# A nanobody against a Trichomonas vaginalis thioredoxin family protein

The target is a thioredoxin family protein from the parasite Trichomonas vaginalis. The site comprises a loop near its N-terminus, the following helix, and nearby strand and loop residues.

Target sequence: MKEDPAVKTFKGTFEELKALVQQSHKLFVVDFFANWAIPSKRLLPHLSEIAKEHPDVEVIRIDIDKNEDISDHYQIVSVPHIKLLKSVTNNDFMEVAFVNGCQPDAIRSKIAQFN

Starting nanobody: QVQLVESGGGLVQAGGSLRLSCTASGRTSDSLYVAWFRQAPGKERDRVSAILWSIGSTWYHDSVKGRFTISRDNAKNTVYLQMNSLKPEDTAVYYCAARDLRDLFTDDDNYYWGQGTQVTVSS

Numbering is sequential along each chain, not by an antibody scheme. The target's loop spans Lys8 to Thr13, the helix presents Glu15, Glu16, Ala19, Leu20, Gln22 and Gln23, and Ile60, Asn90 and Asn91 lie alongside. All substitutions are in the nanobody, whose starting sequence is the first running best. Every structure and outcome here is computed, not measured.

## Thr106Gln

Problem: What does Thr106Gln do in CDR3?

Solution: It is predicted to be neutral, so Thr106 stays. Both residues only graze target Lys11, although binder Tyr33 gains contact with target Glu16.

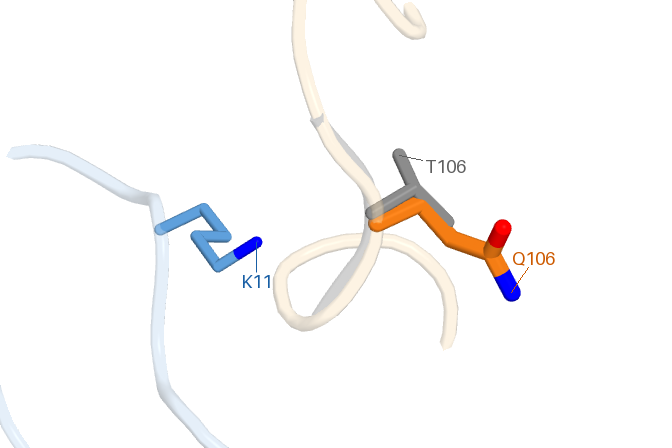
Thr106Gln near Lys11, with the old side chain gray, the new one orange and target residues blue. Throughout, dashed lines are the polar contacts of just the one model drawn; the discussion ignores those that don't recur across predictions.

## Asp30Pro, Ile55Leu and Trp59Leu

Problem: How do Asp30Pro in CDR1 and Ile55Leu and Trp59Leu in CDR2 fare together?

Solution: The design is predicted to bind more weakly and is dropped. Ile55 rested against target Gln22, while Asp30 and Trp59 brushed target Gln23 and Glu15. The variant cannot be placed reliably, leaving the cause unclear.

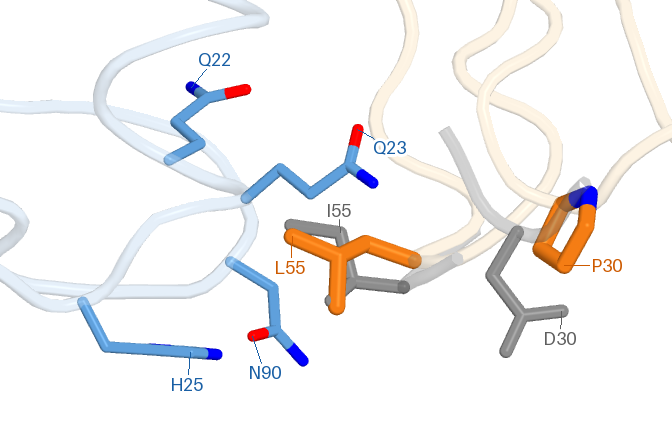
Ile55Leu and Asp30Pro with target Gln22, Gln23, His25 and Asn90.

## Leu101Phe

Problem: What follows from Leu101Phe in CDR3?

Solution: It is predicted to impair binding, and leucine stays. Leu101 lies against target Ala19 and Leu20. Phenylalanine yields no trustworthy complex, perhaps because its ring is too bulky there.

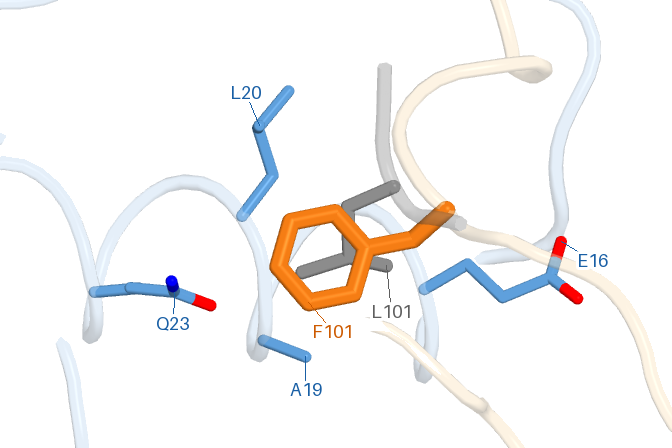
Leu101Phe with target Glu16, Ala19, Leu20 and Gln23.

## Leu104Lys

Problem: How does Leu104Lys in CDR3 fare?

Solution: It is predicted to be strongly deleterious and is discarded. Leu104 contacts target Phe10 and Glu16, and hydrogen-bonds backbone to backbone with target Lys11. The variant's placement is uncertain; burying a charge beside Phe10 is probably costly.

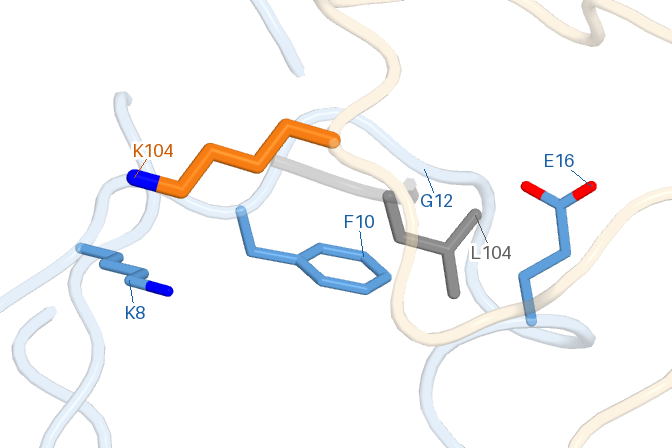
Leu104Lys, overlaid on the earlier pose, with target Lys8, Phe10, Gly12 and Glu16.

## Ser54Pro and Thr58Leu

Problem: What do Ser54Pro and Thr58Leu do in CDR2?

Solution: The pair is predicted to diminish binding and is dropped. Ser54 hydrogen-bonds to target Gln23, while Thr58 skims target Asn91. No dependable complex emerges. Proline cannot donate a hydrogen bond, but either substitution could be responsible.

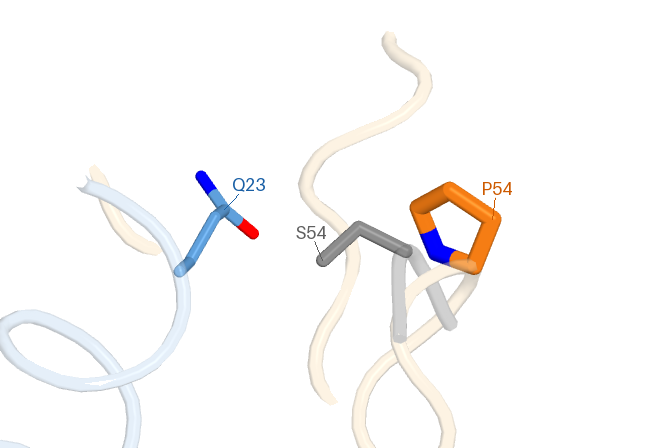
Ser54Pro, overlaid on the earlier pose, with target Gln23.

## Tyr33Asn and Asp109Pro

Problem: What comes of Tyr33Asn in CDR1 with Asp109Pro in CDR3?

Solution: This design is predicted to bind more tightly and becomes the running best. Asn33 trades tyrosine's contact with target Ala19 for a hydrogen bond to target Glu16. Pro109 meets target Lys11, where aspartate had no lasting contact. Elsewhere, binder Asp30 gains a backbone hydrogen bond to target Gln23, and binder Tyr111 loses its bond to Glu16. Neither substitution can be credited alone.

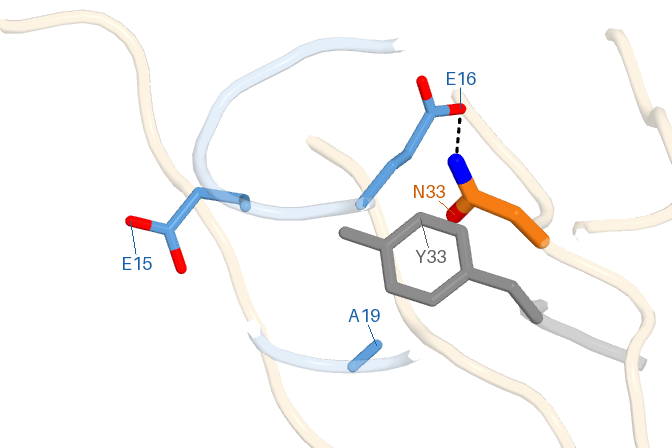
Tyr33Asn with target Glu15, Glu16 and Ala19.

## Asn33Tyr, Thr106Ser and Asn110Pro

Problem: What happens when Asn33Tyr accompanies Thr106Ser and Asn110Pro in CDR3?

Solution: The combination is predicted to improve binding, and all three are kept. Tyr33 gives up asparagine's hydrogen bond but covers target Glu16 and Ala19. Position 106 loses a backbone hydrogen bond to target Lys11, while binder Leu101 regains target Leu20. Neither residue at 110 holds a target contact. The neighbouring prolines may stiffen CDR3, though their effect is not isolated.

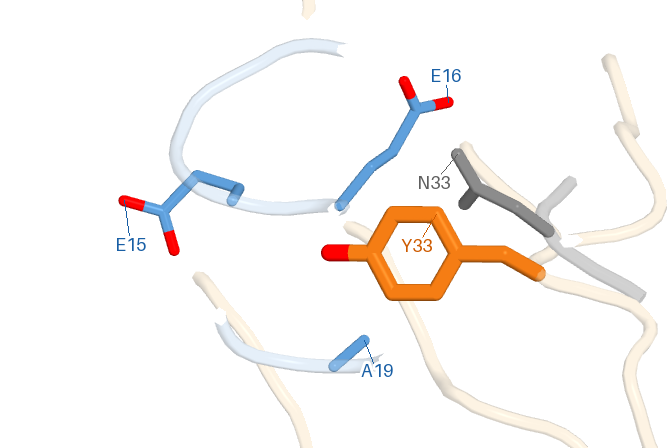
Asn33Tyr with target Glu15, Glu16 and Ala19.

## Leu52Lys and Arg99Leu

Problem: How do Leu52Lys in CDR2 and Arg99Leu in CDR3 fare?

Solution: The design is predicted to bind much more weakly and is set aside. Leu52 lay against target Ala19 and Gln23, and Arg99 formed a salt bridge with target Glu16. The variant has no reliable placement; removing that bridge or crowding Ala19 with lysine could explain it.

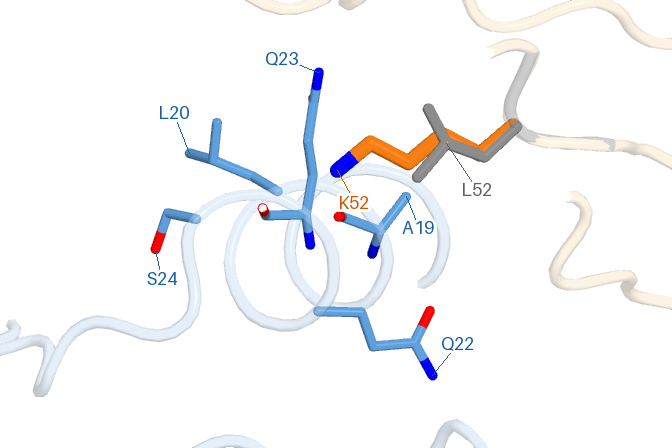
Leu52Lys, overlaid on the earlier pose, with target Ala19, Leu20, Gln22 and Gln23.

## Leu104Val

Problem: What is the effect of Leu104Val?

Solution: It is predicted to be deleterious, so leucine remains. Valine keeps target Phe10, Gly12 and the backbone bond to Lys11, but no longer reaches Glu16. Binder Arg99 and Tyr111 gain contacts with Glu16, while Asp30 loses its bond to target Gln23. Leucine's extra length seems to matter.

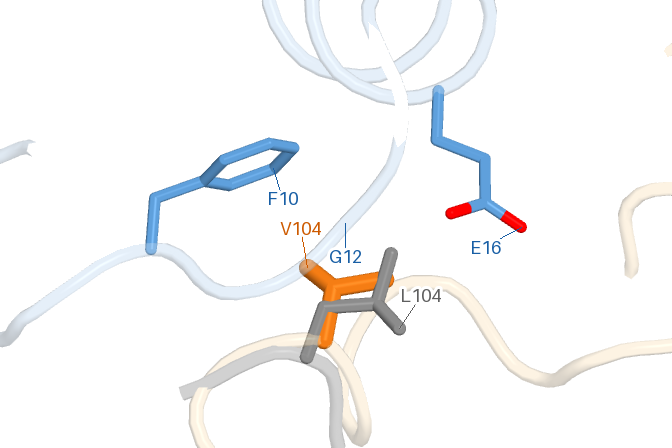
Leu104Val with target Phe10, Gly12 and Glu16.

## Asp30Glu

Problem: What does Asp30Glu do in CDR1?

Solution: It is predicted to leave binding about unchanged, and Asp30 stays. Both residues hydrogen-bond to target Gln23 through the backbone, which plausibly makes side-chain length unimportant.

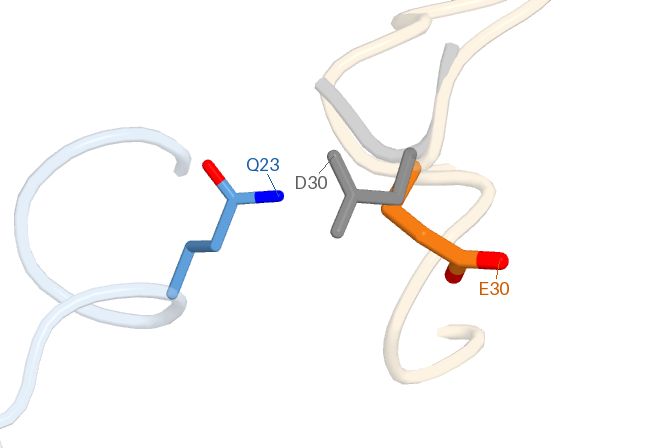
Asp30Glu with target Gln23.

## Leu52Ser

Problem: How does Leu52Ser fare in CDR2?

Solution: It is predicted to boost binding and joins the running best. Leucine pressed against target Ala19 and Gln23, whereas serine only grazes Ala19, and binder Asp30 loses its bond to Gln23. These losses do not explain the gain, though a smaller residue may relieve crowding.

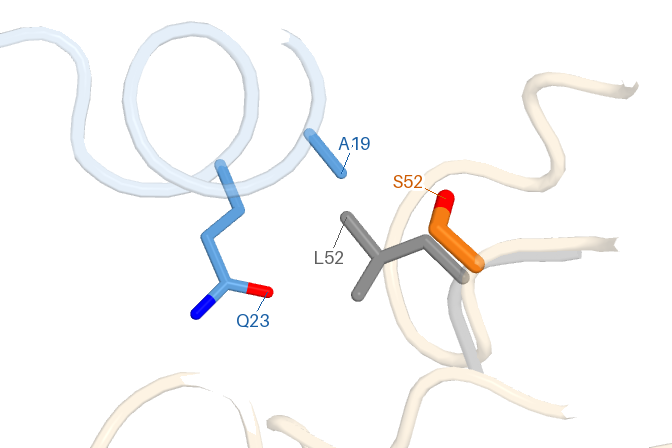
Leu52Ser with target Ala19 and Gln23.

## Leu101Val

Problem: What follows from Leu101Val?

Solution: Valine is predicted to diminish binding and is not kept. It retains target Glu16 and Leu20 but loses Ala19, and binder Ser54 loses its hydrogen bond to target Gln23. With phenylalanine also disfavored, this spot appears sized for leucine.

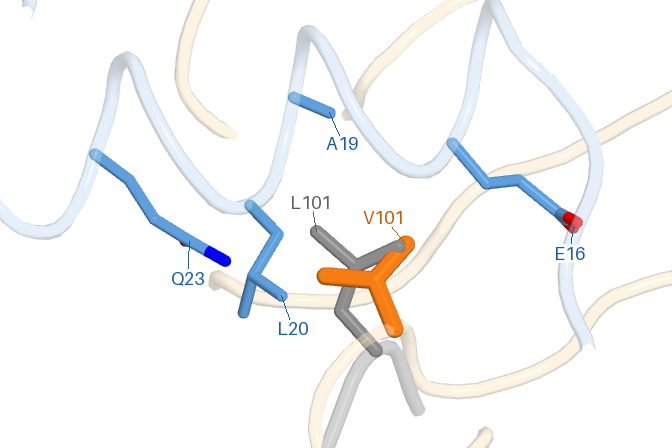
Leu101Val with target Glu16, Ala19, Leu20 and Gln23.

## Tyr111Ser

Problem: What does Tyr111Ser do in CDR3?

Solution: It is predicted to be beneficial and is carried forward. Tyrosine by now only brushes target Glu16, and serine makes no lasting target contact, so the contacts leave this gain unexplained.

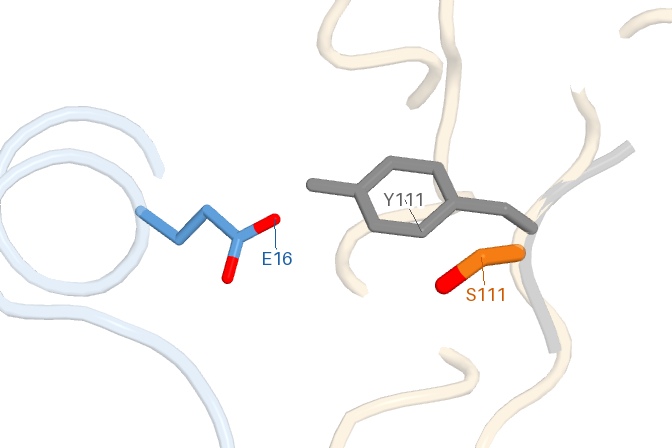
Tyr111Ser with target Glu16.

## Arg99Val and Phe105Tyr

Problem: How do Arg99Val and Phe105Tyr fare together in CDR3?

Solution: They are predicted to impair binding severely and are dropped. Valine cannot form arginine's salt bridge with target Glu16. Phe105 nestles among target Lys8, Thr9, Phe10, Leu20 and Ile60, a partly nonpolar pocket that may disfavor a hydroxyl. The variant's binding mode is unresolved, and either substitution could be the cause.

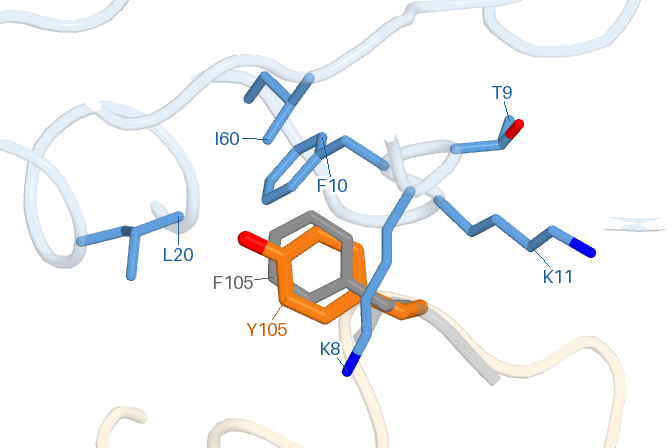
Phe105Tyr with target Lys8, Thr9, Phe10, Lys11, Leu20 and Ile60.

## Ser31Ala, Ser57Gln and Arg99His

Problem: What comes of Ser31Ala, Ser57Gln and Arg99His, one in each CDR?

Solution: This design is predicted to bind far more weakly and is discarded. Ser31 and Ser57 hydrogen-bonded to target Gln23 and Gln22, respectively, and Arg99 paired with target Glu16. No credible complex results; disturbing these polar contacts together is a likely reason.

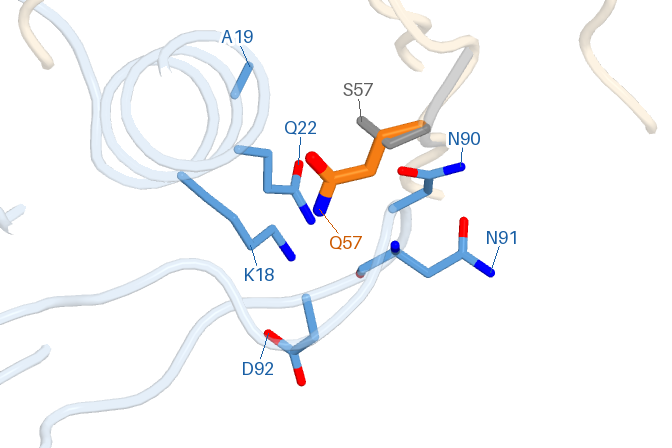
Ser57Gln, overlaid on the earlier pose, with target Lys18, Gln22, Asn90 and Asn91.

## Asp30Ile and Ser57Asp

Problem: What is the effect of Asp30Ile with Ser57Asp?

Solution: The pair is predicted to be highly deleterious, so the running best stands. Asp30 only skims target Gln23, whereas Ser57 hydrogen-bonds to target Gln22. That makes Ser57Asp the likelier cause, but it is not tested alone and the variant's placement is uncertain.

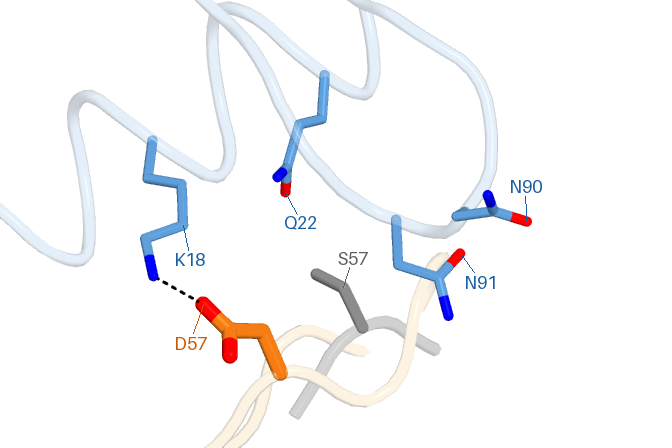
Ser57Asp with target Lys18, Gln22, Asn90 and Asn91.

## Ser106Asp

Problem: What does Ser106Asp do in CDR3?

Solution: It is predicted to be neutral, and serine stays. Both residues hydrogen-bond to target Lys11 through the backbone, and aspartate adds no salt bridge.

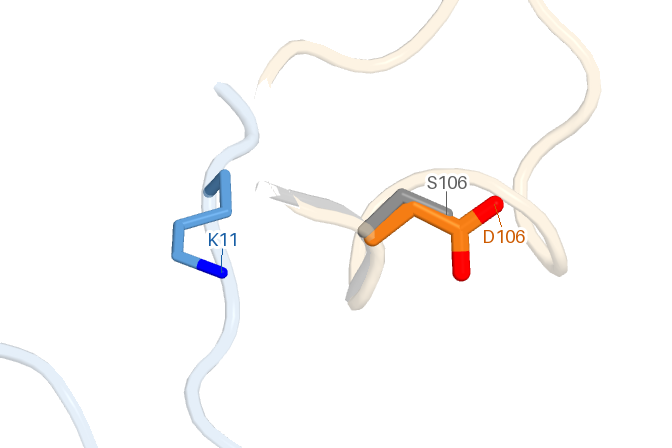
Ser106Asp with target Lys11.

## What this target wants from a binder

The overall best design carries Leu52Ser, Thr106Ser, Asp109Pro, Asn110Pro and Tyr111Ser. It is predicted to bind far more tightly than the start, with a confidently modelled interface.

Final nanobody: QVQLVESGGGLVQAGGSLRLSCTASGRTSDSLYVAWFRQAPGKERDRVSAISWSIGSTWYHDSVKGRFTISRDNAKNTVYLQMNSLKPEDTAVYYCAARDLRDLFSDDPPSYWGQGTQVTVSS

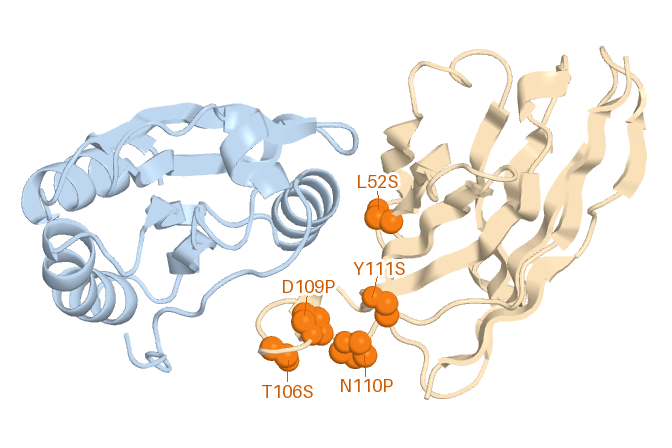
The final complex, target pale blue and binder pale orange, with side chains that differ from the start as orange spheres.

The predictions favor a hydrophobic CDR3 core: Leu101 against target Ala19 and Leu20, Leu104 against target Phe10 and Gly12, and Phe105 in the pocket by target Leu20 and Ile60. Binder Arg99 and Asp107 supply complementary charges for target Glu16 and Lys11, and the backbone of binder residues 104 to 106 also holds Lys11.

Along the target helix, the favored design uses Ser31, Ser54 and Ser57 to hydrogen-bond with target Gln22 and Gln23, while binder Tyr33, Ile55 and Trp59 provide packing. Serine is preferred at binder positions 52 and 111, and prolines at 109 and 110 accompany predicted gains. Position 106 tolerates several polar side chains.

The predictions argue against resizing Leu101 and against shortening or charging Leu104. They also caution against replacing Arg99, Phe105, Ser31, Ser54 or Ser57, although those substitutions are only seen in combinations.